User: The target is an RNA-binding protein from Pseudomonadota: MKRKFLALSIVAPSGQRIAQGMKTLEVRSWHPEQLPLKDLLLVENKNFLNHDADEEQGVAVALVDVESVHVWQRNEVEAACASYWAEGYFAWQLSNVRPIKNRVEVPAKRKIYLIEMDHA

The starting binder is a nanobody: QLQLVETGGGLVKPGGSLRLSCVVSGFTISDYTMAWVRQAPGKELEWVSDIYGDTGYAYYADSVKGRFTISTDNAKNTLYLQMSSLKPEDTAVYYCARRGDSVDDIRDYWGQGTQVTVSS

Where do they meet?

Model: The structures and outcomes described here are a model's predictions, unverified by measurement. Numbering is sequential along each chain, not an antibody scheme.

The binder's CDR3 pairs backbones with target V27 and S29, with binder V103 nestled among target V27, W72, A82 and Y89. Framework V37 and W47 rest against target Y84.

User: Does R99N+D104W+I106V lose or gain affinity relative to the start?

Model: It loses predicted affinity. In CDR3, R99 gives up side-chain hydrogen bonds to target E87 and Y89, D104 loses the charge pairing with target K23, and I106 shrinks beside target Y84. No reliable pose emerges to show any replacement contacts.

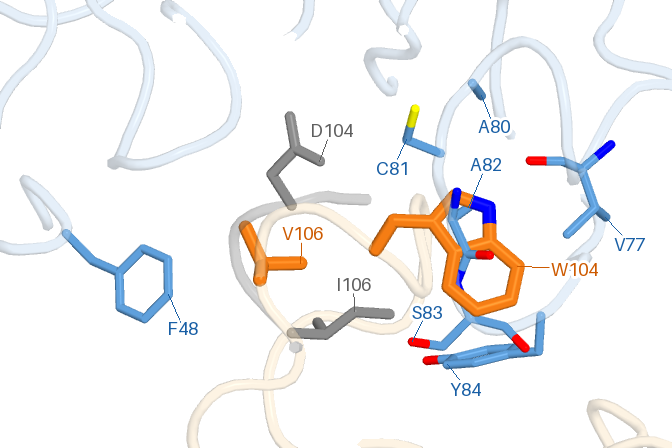
D104W+I106V overlaid on the earlier pose near target F48 and Y84, with old side chains gray, new ones orange and target residues blue. Only one of the repeated predictions is pictured each time, with dashes for its possible hydrogen bonds; only those that persist from model to model count as bonds in the text.

User: Is R99W+S102L expected to increase affinity?

Model: No, a decrease is expected. Greasy side chains replace polar CDR3 residues facing target E87, Y89 and R28. They may fit poorly, but the variant's placement is uncertain.

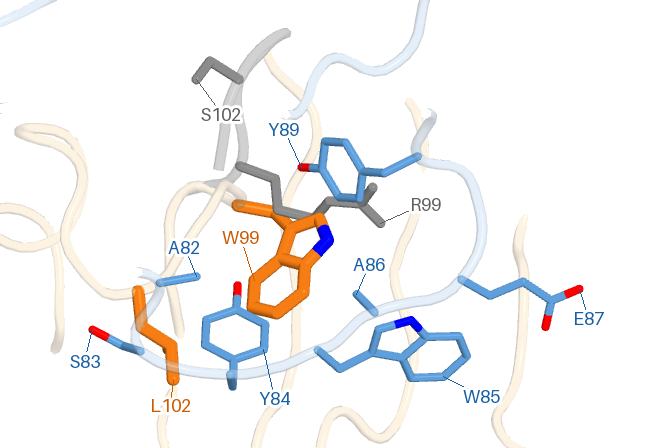
R99W+S102L overlaid on the earlier pose near target E87 and Y89.

User: Tell me if D31S+D54E+I106P compromises binding.

Model: It doesn't; predicted binding strengthens greatly, making this the incumbent. In CDR1, S31 gains a backbone hydrogen bond to target R110. CDR2's E54 now grazes target E33, while CDR3's P106 only brushes target Y84.

The binder shifts: W47 leaves target Y84, while T28 and Y32 hydrogen-bond to target D52. Removing an acid near that aspartate plausibly helps, though no mutation is isolated.

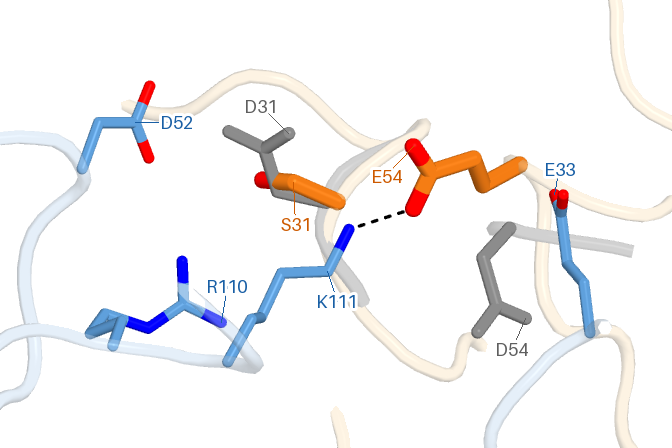
D31S+D54E near target E33, D52 and R110, with the old binder overlaid on the new pose.

User: Would Y32E+Y52Q+S102E raise or lower binding relative to the incumbent?

Model: Lower it sharply, the model predicts. E32 and E102 form salt bridges with target R110 and R28, but approach target D52 and E26, where repulsion may outweigh those gains. CDR2's Q52 trades target K111 for H31, and binder T28 and S31 lose their hydrogen bonds.

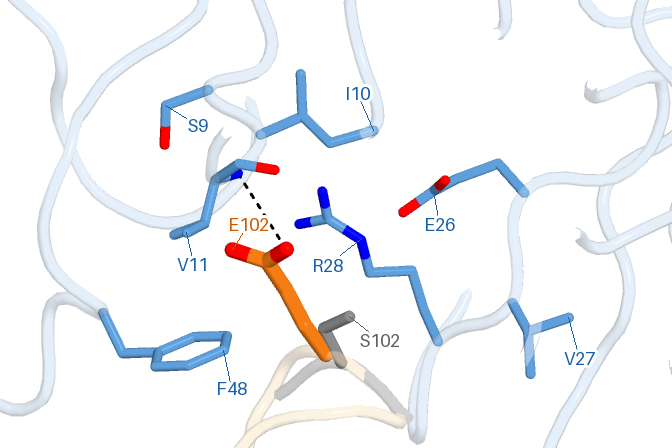
S102E near target V11, E26 and R28.

User: Any binding benefit from Y32L+R98I?

Model: None; it's a large predicted liability. Leucine cannot reproduce Y32's hydrogen bonds to target D52, and CDR3's I98 drops the bond to target N50's backbone. This polar patch seems to need hydrogen-bonding partners.

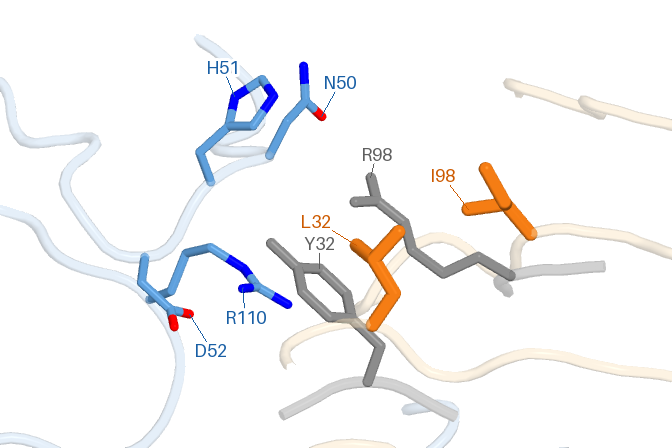
Y32L+R98I near target N50, D52 and R110.

User: Does S30W+Y32N+D101Q lose or gain affinity?

Model: It loses heavily in the prediction. N32 no longer reaches target D52, and CDR3's Q101 reduces the salt bridge with target R110 to a hydrogen bond. Binder position 30, in CDR1, makes no lasting contact either way.

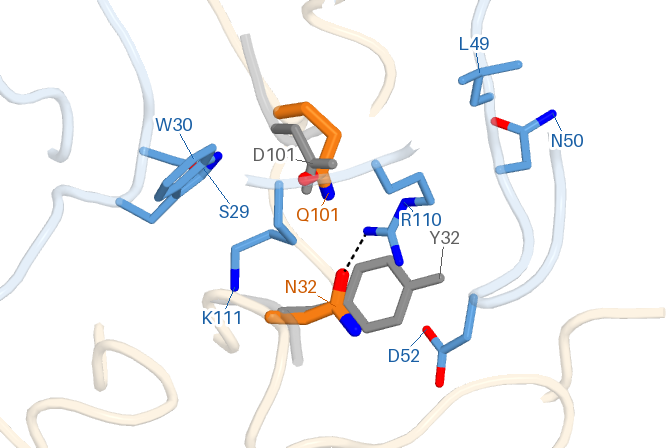
D101Q+Y32N near target S29, D52 and R110.

User: Is S31N+G100E expected to increase affinity?

Model: No, a decrease is expected. N31 loses the bond to target R110, and CDR3's E100 exchanges target S29 for F48 and Y89. The binder moves, breaking CDR1 bonds to target D52, which probably contributes.

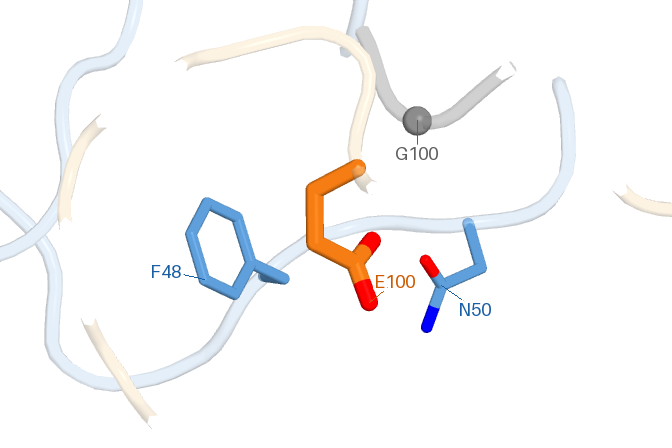
G100E near target F48 and N50.

User: Tell me if Y32H+V103M+D104I compromises binding.

Model: Yes, severely, by prediction, and no dependable pose remains. In the incumbent, Y32 bonds to target D52, D104 bonds to target S14, and V103 fills an aromatic pocket. Methionine may be too long there, but that is conjecture.

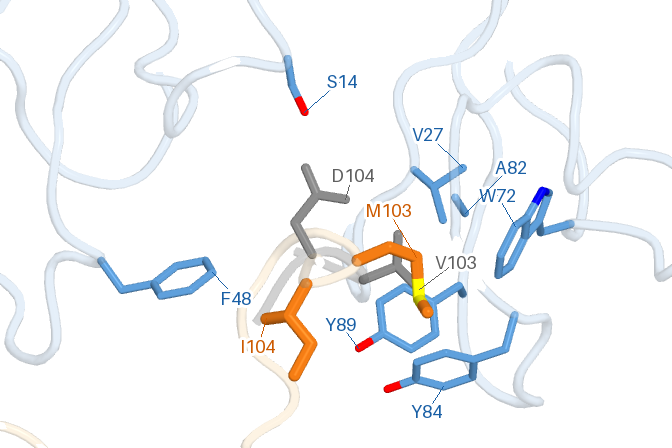
V103M+D104I near target S14, W72, Y84 and Y89.

User: Would F27R+G100L+D101Y raise or lower binding?

Model: A steep drop is expected. CDR1's F27 only skims target D52, whereas G100 and D101 hold target S29. Added bulk and the lost salt bridge to target R110 could explain it, though the geometry is unresolved.

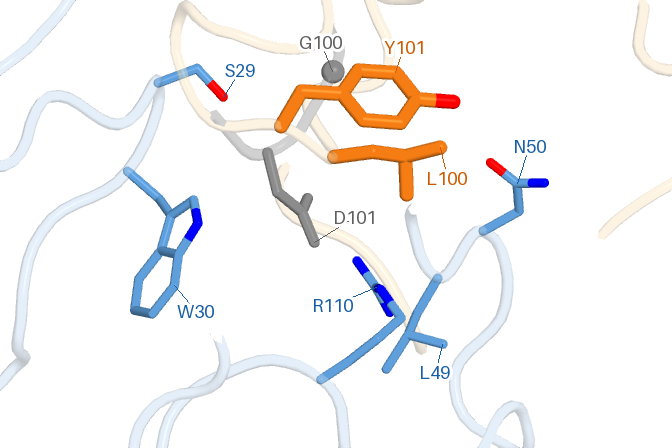
D101Y+G100L near target S29 and R110.

User: Any benefit from S102G+D105L?

Model: None; modelled binding is far weaker, with no trustworthy pose. The original CDR3 residues lie against target R28 and F48. Glycine might loosen the loop, but its effect cannot be separated from leucine's.

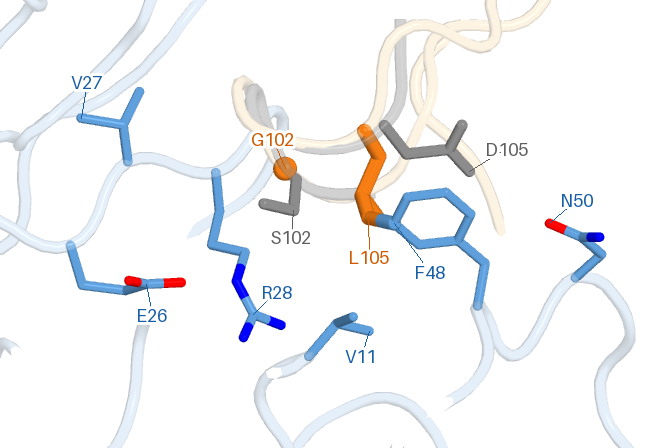
S102G+D105L near target R28 and F48.

User: Does D101S+V103L+D104T lose or gain affinity?

Model: It loses much of its predicted affinity. This round removes the charge facing target R110, enlarges the pocket residue and alters target S14's partner. Without a credible pose, the cause stays open.

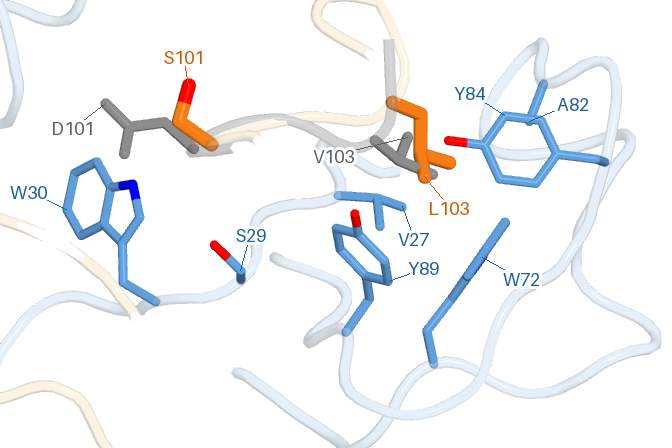
V103L+D101S near target V27, S29 and W72.

User: Is S30W+D101E expected to increase affinity?

Model: No, a decrease is expected. Binder W30 again contacts nothing steadily. E101 forms salt bridges with both target R110 and K111, but binder R99 and V103 lose their packing against target Y89. The longer acid may unsettle the loop.

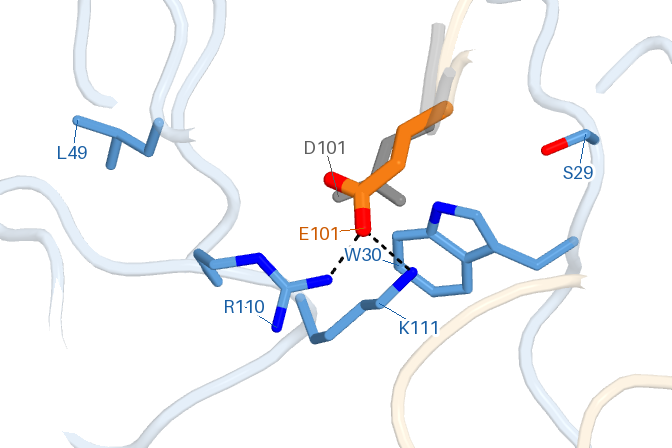
D101E near target S29, R110 and K111.

User: Tell me if G100P+D108V compromises binding.

Model: It doesn't; predicted binding improves, and this CDR3 pair joins the incumbent. P100 keeps the backbone bond to target S29, while position 108 stays out of contact. Binder S31 adds a bond to target R110, and R99 settles against target S29 and G88. Proline may stiffen a useful loop shape, though V108 could contribute.

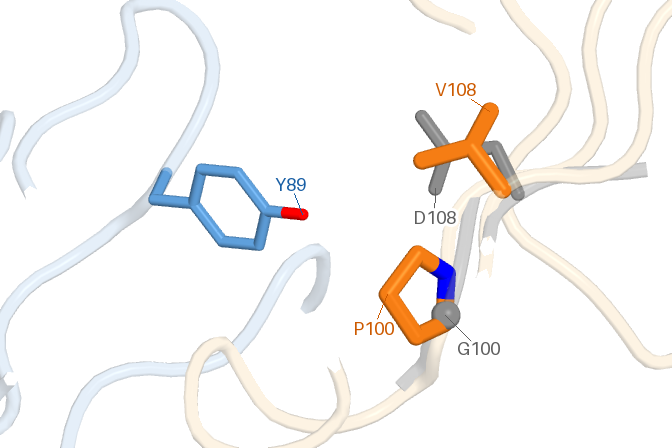
G100P+D108V with target Y89.

User: Would Y32Q+R98Y raise or lower binding?

Model: Lower it greatly, the model suggests. Q32 keeps a bond to target N50 but loses target D52 and R110. Y98 abandons target N50, and binder T28 also releases target D52, apparently unravelling CDR1's hold.

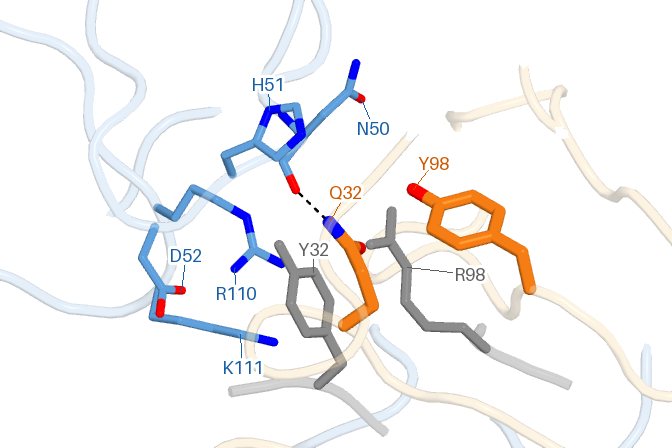
Y32Q+R98Y near target N50, D52 and R110.

User: Any benefit from Y32E+Y57T?

Model: None; it's a predicted liability. E32 again pairs with target R110 but replaces hydrogen bonds to target D52 with likely repulsion. In CDR2, the smaller T57 loses contact with target H31.

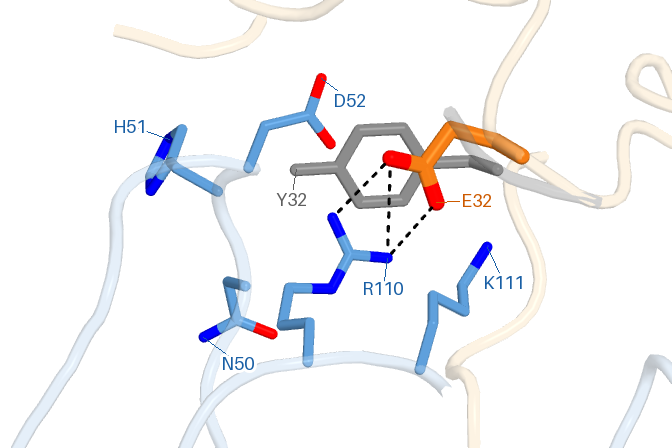
Y32E near target D52 and R110.

User: Does Y32D+Y109S lose or gain affinity?

Model: A large loss is predicted. The shorter acid also pairs with target R110, yet Y32's and T28's bonds to target D52 disappear, and CDR3's S109 loses a faint contact with target N50. A salt bridge seems a poor substitute for tyrosine's network.

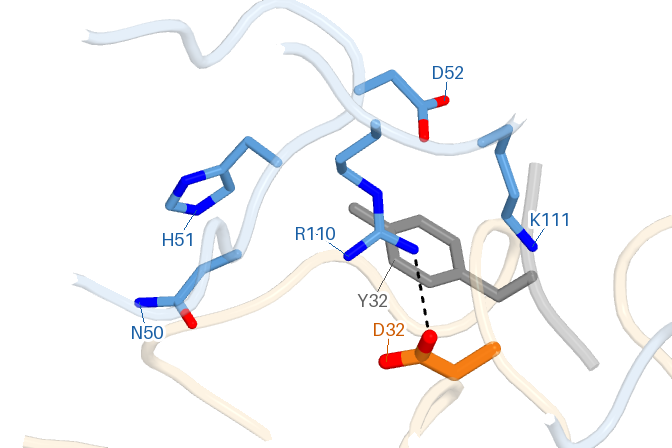
Y32D near target N50, D52 and R110.

User: Is S31I+R99L expected to increase affinity?

Model: Yes, an increase is expected, and both carry forward. I31 sacrifices serine's side-chain bond to target R110, but keeps the backbone bond and adds packing against target D52. L99 stays against target S29 while releasing target E87 and G88. The added packing may outweigh these losses, though neither mutation is tested alone.

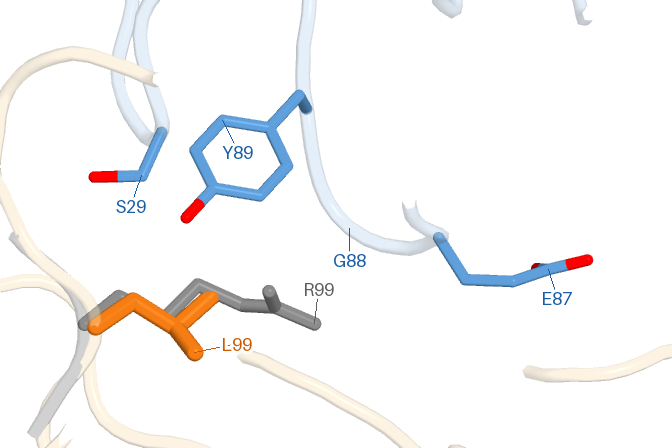
R99L near target S29, E87 and G88.

User: Tell me if I31D+L99R compromises binding.

Model: Yes, predicted binding weakens. R99 recovers target E87 and G88, and D31's backbone bonds to target R110 and K111. However, its charge sits beside target D52, plausibly replacing packing with repulsion. Binder Y59 also loses its bond to target H31.

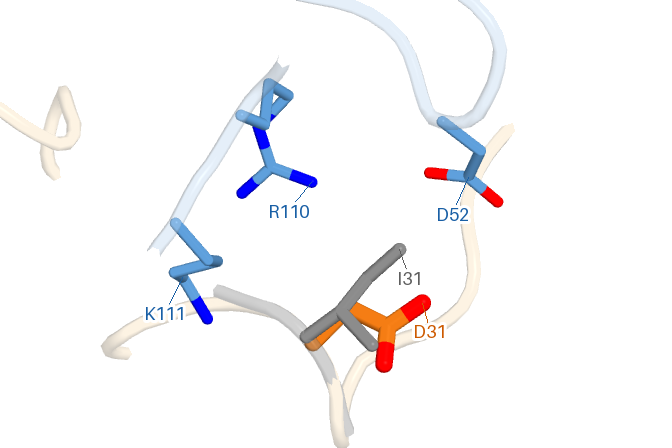
I31D near target D52, R110 and K111.

User: Which design comes out best?

Model: The incumbent carrying D31I+D54E+R99L+G100P+I106P+D108V, predicted to bind far better than the start: QLQLVETGGGLVKPGGSLRLSCVVSGFTISIYTMAWVRQAPGKELEWVSDIYGETGYAYYADSVKGRFTISTDNAKNTLYLQMSSLKPEDTAVYYCARLPDSVDDPRVYWGQGTQVTVSS

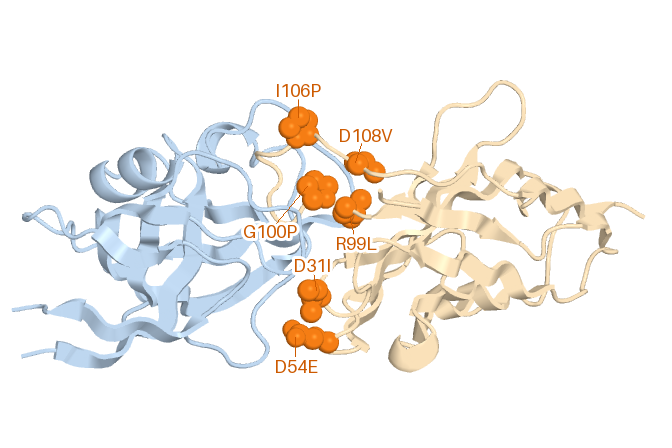
The final complex, with the target pale blue, the binder pale orange and side chains differing from the start as orange spheres.

User: What does this target want from a binder?

Model: The predictions favor a CDR3 that pairs backbones with target V27 and S29. It carries a short acid at 101 for target R110, a compact valine at 103 for the aromatic pocket, and proline at 100 beside leucine at 99. Binder S102, D104 and D105 cover target R28, S14 and F48, while R98 bonds to target N50.

In CDR1, they favor T28 and Y32 hydrogen-bonding to target D52, with an uncharged isoleucine packing at 31. CDR2's tyrosines cover target W30, H31 and F90.

They argue against acids near target D52 or E26, and against replacing binder Y32, R98 or positions 101 through 105. Every such variant fares worse, although mutations always come in groups, so each position's preference remains an inference.